Stepwise changes to an antibody Fv against a MYB transcription factor

The target is a MYB transcription factor from malvid plants, possibly a single domain of it.

Target sequence: MGAPKQKWTQEEESALKSGVIKHGPGKWRTILKDPEFSGVLYLRSNVDLKDKWRNMSVMANGWGSREKSRKCGCDLWTPSFF

Starting Fv: VH: EVQLVESGGGLVQPGGSLRLSCAASGFIFDIYHMHWVRQAPGKGLEWVGWIYTYEGLTDYADSVKGRFTISADTSKNTAYLQMNSLRAEDTAVYYCARSDMGLNYWGQGTLVTVSS VL: DIQMTQSPSSLSASVGDRVTITCRASQDIKISLAWYQQKPGKAPKLLIYSADNLKSGVPSRFSGSGSGTDFTLTISSLQPEDFATYYCQQSYSGTYTFGQGTKVEIK

The site combines a helical face, running from E11 to K22, with a stretch of loop and helix from P35 to Y42. Antibody residues carry the prefix H: (heavy) or L: (light) and are numbered sequentially along each chain; target residues have no prefix. All structures and effects came from computation, not experiment.

1. H:H33→A changed a CDR-H1 histidine that lay against P35 and hydrogen-bonded to S38. Predicted affinity was higher, and the change was kept. Alanine retained only the P35 contact, but H:Y52 and H:E55 now reached K33, and H:D100 bonded to the V40 backbone. The smaller side chain may have let neighboring loops settle differently.

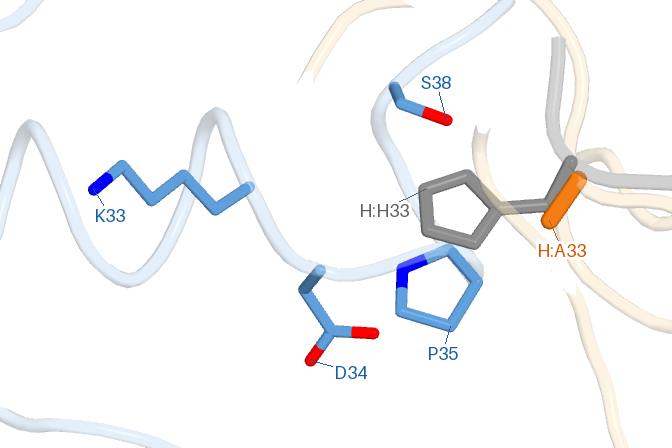
H:H33→A near K33, P35 and S38, with the old side chain gray, the new one orange and target residues blue. Only one of the repeated predictions is pictured each time, with dashes for its possible hydrogen bonds; a bond that most other predictions lack is treated as absent in the text.

2. H:Y52→Q/H:E55→Q/L:K30→N replaced a CDR-H2 tyrosine touching K33 and S38, a nearby glutamate touching K33, and a CDR-L1 lysine against I21. The variant ranked lower and was dropped. H:Q55 and L:N30 bonded to the backbones of L32 and I21, but H:Q52 only grazed S38, and packing at V40, S18 and K22 disappeared. The new bonds apparently did not repay those losses.

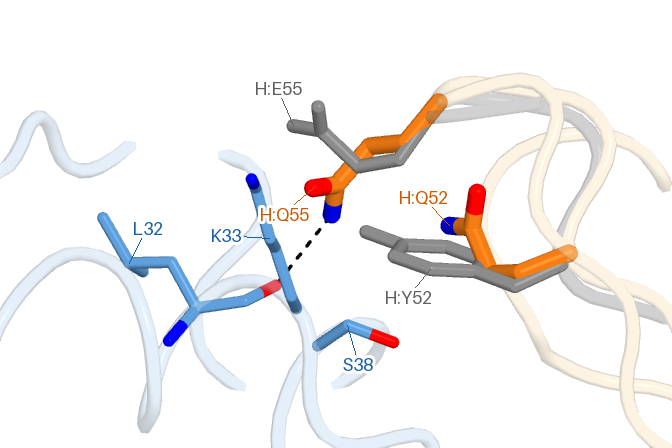
H:Y52→Q/H:E55→Q near L32, K33 and S38, with the earlier binder overlaid on the new pose.

3. H:E55→Y/L:Y49→D/L:N53→M changed that glutamate along with framework and CDR-L2 residues that just brushed S14. Predicted affinity was about the same, so the best design so far stayed. H:Y55 still met K33 and L:M53 remained marginal, while L:D49 had no stable contact and H:M101 left S14. These positions seemed peripheral.

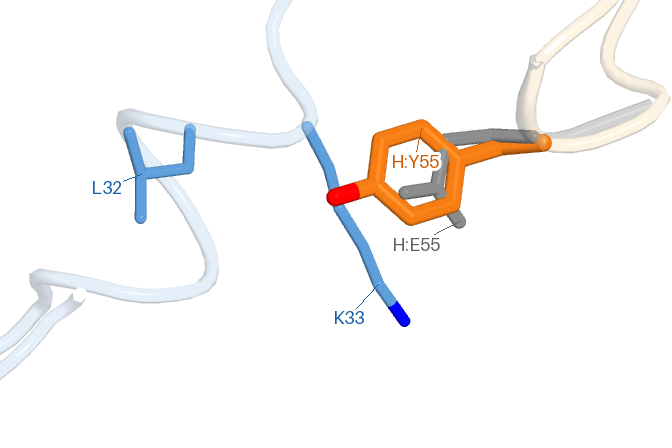
H:E55→Y near L32 and K33, with the earlier binder overlaid on the new pose.

4. H:I31→V shortened a CDR-H1 side chain resting on Y42. The calculation favored it, and it was carried forward. Valine kept Y42, and its backbone formed hydrogen bonds with S38 and G39. A closer main-chain approach probably outweighed the loss of the H:D100 and H:M101 contacts with V40 and the new proximity of H:D100 to the like-charged E11.

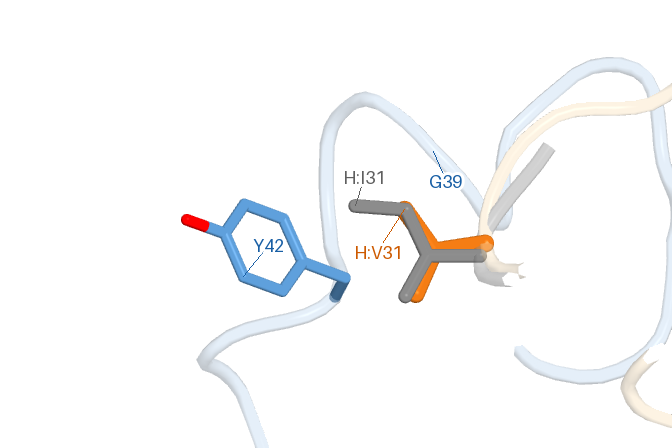
H:I31→V beside G39 and Y42.

5. H:E55→T/L:I31→L/L:Y92→V altered the glutamate at K33, a CDR-L1 isoleucine against S18 and I21, and a CDR-L3 tyrosine against K22. The variant ranked far lower and was discarded. It could not be placed reliably on the target, leaving no contacts to interpret and no single change to blame.

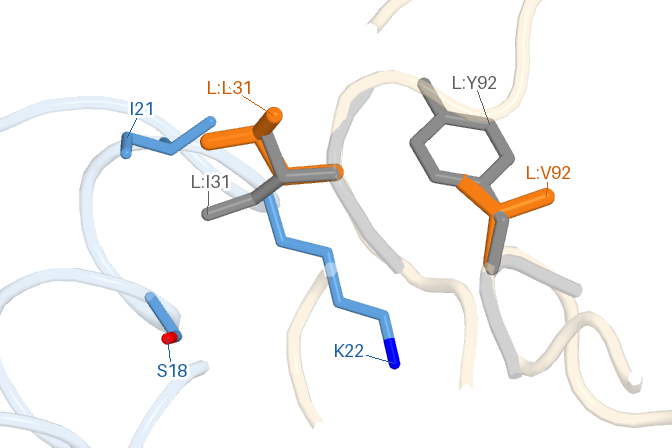
L:I31→L/L:Y92→V near S18, I21 and K22, with the variant overlaid on the earlier design's pose.

6. L:K30→M removed the charge from the lysine lying against I21. This was computed to be unfavorable and was not kept. Methionine touched I21 too, so the contacts did not explain the drop.

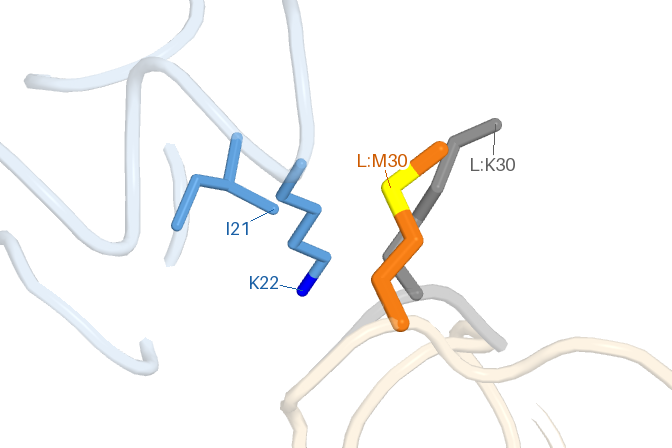
L:K30→M beside I21 and K22.

7. H:Y52→L/L:S32→T/L:S91→A changed the tyrosine at K33 and S38, a CDR-L1 serine grazing K22, and a CDR-L3 serine hydrogen-bonded to K22 and E36. Predicted affinity was lower, and the variant was set aside. H:L52 kept only K33, L:T32 pressed against K22, and L:A91 kept its backbone bond to K22 but merely touched E36. H:E55 gained a salt bridge to K33, and H:G102 and L:Y96 bonded to E36, evidently without making up for the altered fit.

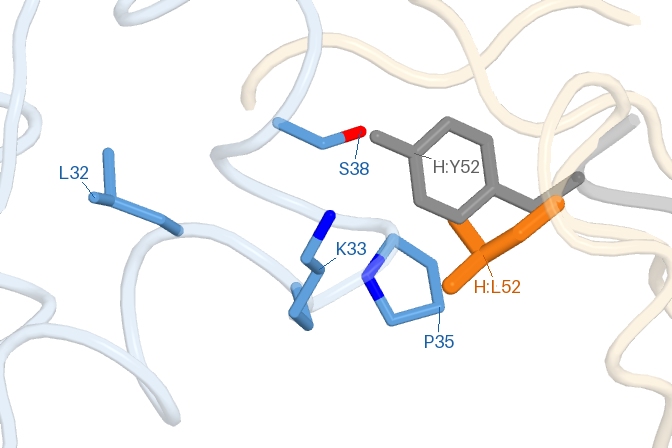
H:Y52→L near K33, P35 and S38.

8. L:S32→F put an aromatic ring in place of the serine grazing K22. The calculation strongly disfavored it, so serine stayed. Phenylalanine contacted S18, I21, K22 and F37, and L:K30 bonded to the I21 backbone. The added contact may have reflected crowding in a space suited to a small, polar residue.

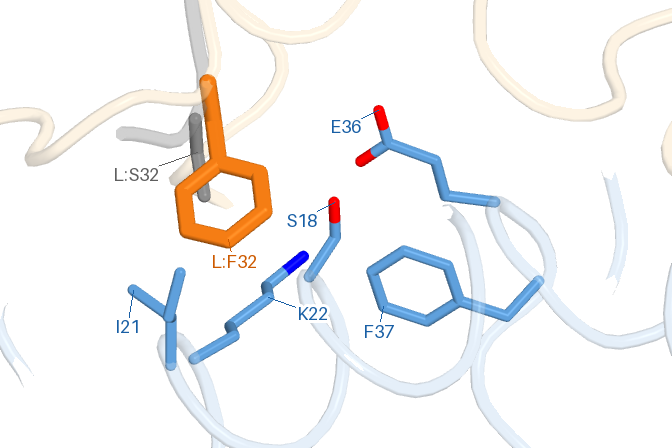
L:S32→F among S18, I21, K22, E36 and F37.

9. L:Y92→F removed the hydroxyl from the tyrosine against K22. The ranking was essentially unchanged, and tyrosine was retained. Phenylalanine made the same contact, suggesting that the ring did the work.

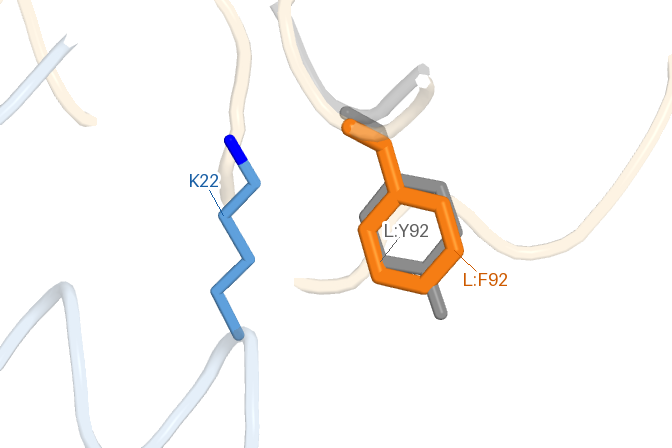
L:Y92→F beside K22.

10. L:Y96→S shortened a CDR-L3 tyrosine that only skimmed E36. The variant ranked lower and was dropped. Serine had no lasting contact with the target. So light a contact hardly explained the result; the tyrosine may also have supported the surrounding loops.

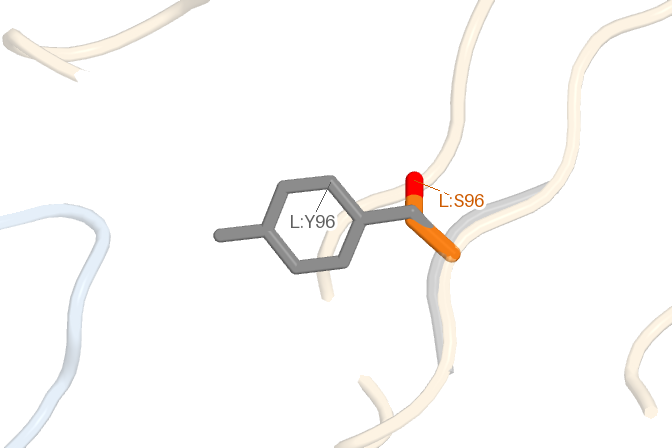
L:Y96→S, with the earlier binder overlaid on the new pose and no target residue near enough to draw.

11. H:V31→L enlarged the residue that touched Y42 and bonded through its backbone to S38 and G39. Predicted affinity was lower, so valine remained. Leucine kept Y42 but lost the backbone bonds, and H:I28 came away from Y42. Like isoleucine, it probably held the loop farther from the target.

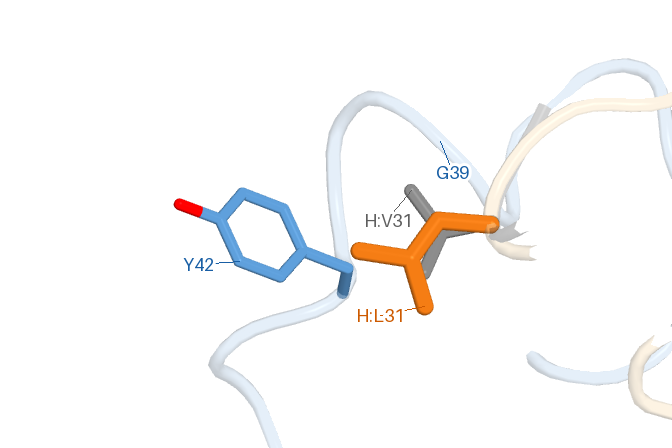
H:V31→L beside G39 and Y42.

12. L:I31→F/L:Y92→F/L:Y96→R changed the residues at S18 and I21, at K22, and at the edge of E36, respectively. The set was computed to be very unfavorable and was discarded. L:F31 lost S18, L:F92 scarcely reached K22, and L:R96 brought a positive charge near that lysine, although L:K30 and L:Y49 gained hydrogen bonds. Since L:Y92→F alone was neutral, added bulk at L:31 or repulsion at L:96 was the likelier cause.

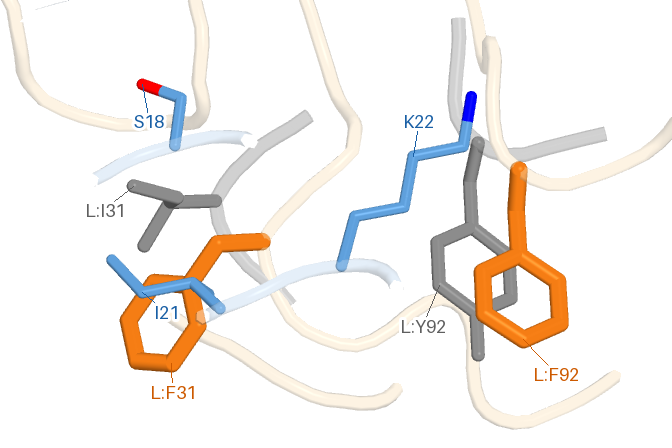
L:I31→F/L:Y92→F near S18, I21 and K22.

13. H:Y32→K/H:A33→H/H:Y52→H replaced a CDR-H1 tyrosine against G39, the alanine against P35, and the tyrosine at K33 and S38. The variant ranked higher and became the best design so far. H:K32 bonded to the G39 backbone, the restored H:H33 regained its bond to S38, and H:H52 only brushed S38. H:M101 added contacts with E11 and V40, while H:V31 lost its backbone bonds and H:I28 left Y42. A smaller ring at H:52 may have made room for H:H33, but none of the changes was tested alone here.

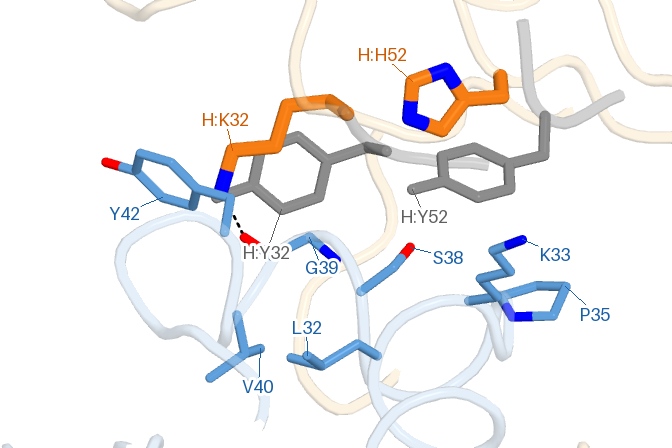
H:Y32→K/H:Y52→H near K33, P35, S38 and G39.

14. H:D100→G/L:S32→T/L:Y96→F changed the CDR-H3 aspartate near E11, the serine now hydrogen-bonded to E36, and the tyrosine skimming P35 and E36. The calculation disfavored the set, and it was not kept. Glycine removed the like-charge pairing, L:F96 settled against P35 and E36, and L:Y49 and L:S50 gained hydrogen bonds. However, L:T32 touched K22 and E36 without the serine's bond, and L:K30 left I21. Those losses, or a more flexible CDR-H3, may have dominated.

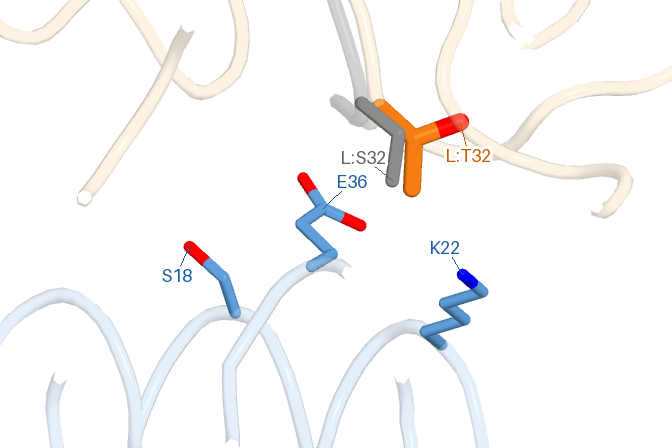
L:S32→T near S18, K22 and E36.

15. L:N53→T replaced an asparagine that by now hydrogen-bonded to S14. Predicted affinity hardly moved, and asparagine stayed. Threonine only grazed Q10 and S14, so the bond probably contributed little.

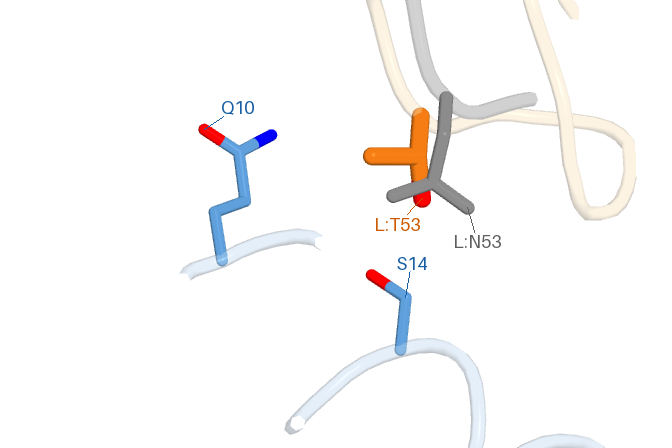
L:N53→T near Q10 and S14.

16. L:S32→R put a long, positive side chain in place of the serine bonded to E36. The variant ranked far lower and was discarded. No reliable binding pose emerged. Although arginine could in principle pair with glutamate, it was probably too large, like phenylalanine, and may also have been repelled by K22.

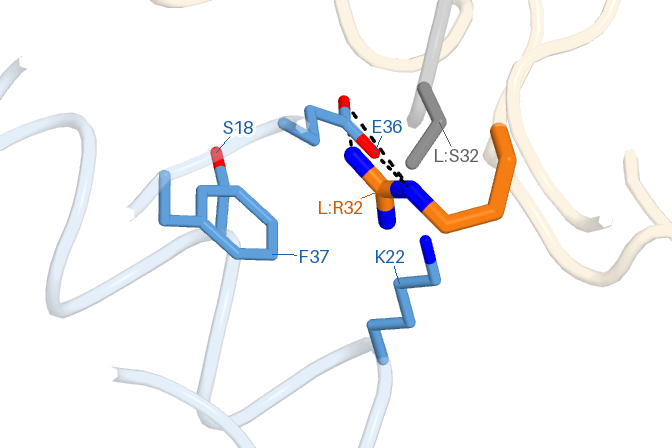
L:S32→R near S18, K22, E36 and F37.

Variant 13 was the best overall, with a confidently modelled interface and a predicted affinity far higher than at the start. Its net changes were H:I31→V/H:Y32→K/H:Y52→H.

Final Fv: VH: EVQLVESGGGLVQPGGSLRLSCAASGFIFDVKHMHWVRQAPGKGLEWVGWIHTYEGLTDYADSVKGRFTISADTSKNTAYLQMNSLRAEDTAVYYCARSDMGLNYWGQGTLVTVSS VL: DIQMTQSPSSLSASVGDRVTITCRASQDIKISLAWYQQKPGKAPKLLIYSADNLKSGVPSRFSGSGSGTDFTLTISSLQPEDFATYYCQQSYSGTYTFGQGTKVEIK

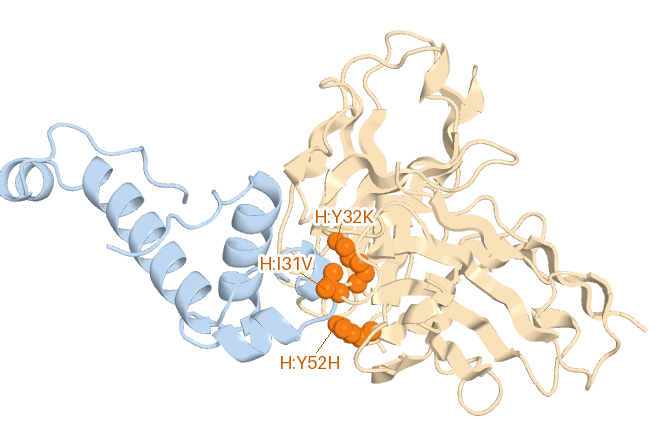
The final complex, with the target pale blue, the binder pale orange and side chains that differ from the start as orange spheres.

Against this target, the predictions favored a compact valine at H:31 for Y42 and, as a group, H:K32 bonding to G39, H:H33 bonding to S38 and histidine at H:52. H:W50 covered P35, and the flexible, hydrophobic H:M101 spanned A15, F37 and V40; neither was varied. In the light chain, the favored design held I21 with L:K30 and L:I31, laid an aromatic ring at L:92 against K22, and offered E36 the small hydroxyl side chains of L:S32 and L:S91. The calculations argued most clearly against bulk at L:32, and also against leucine at H:31, methionine at L:30 and serine at L:96. Extra contacts did not by themselves raise predicted affinity.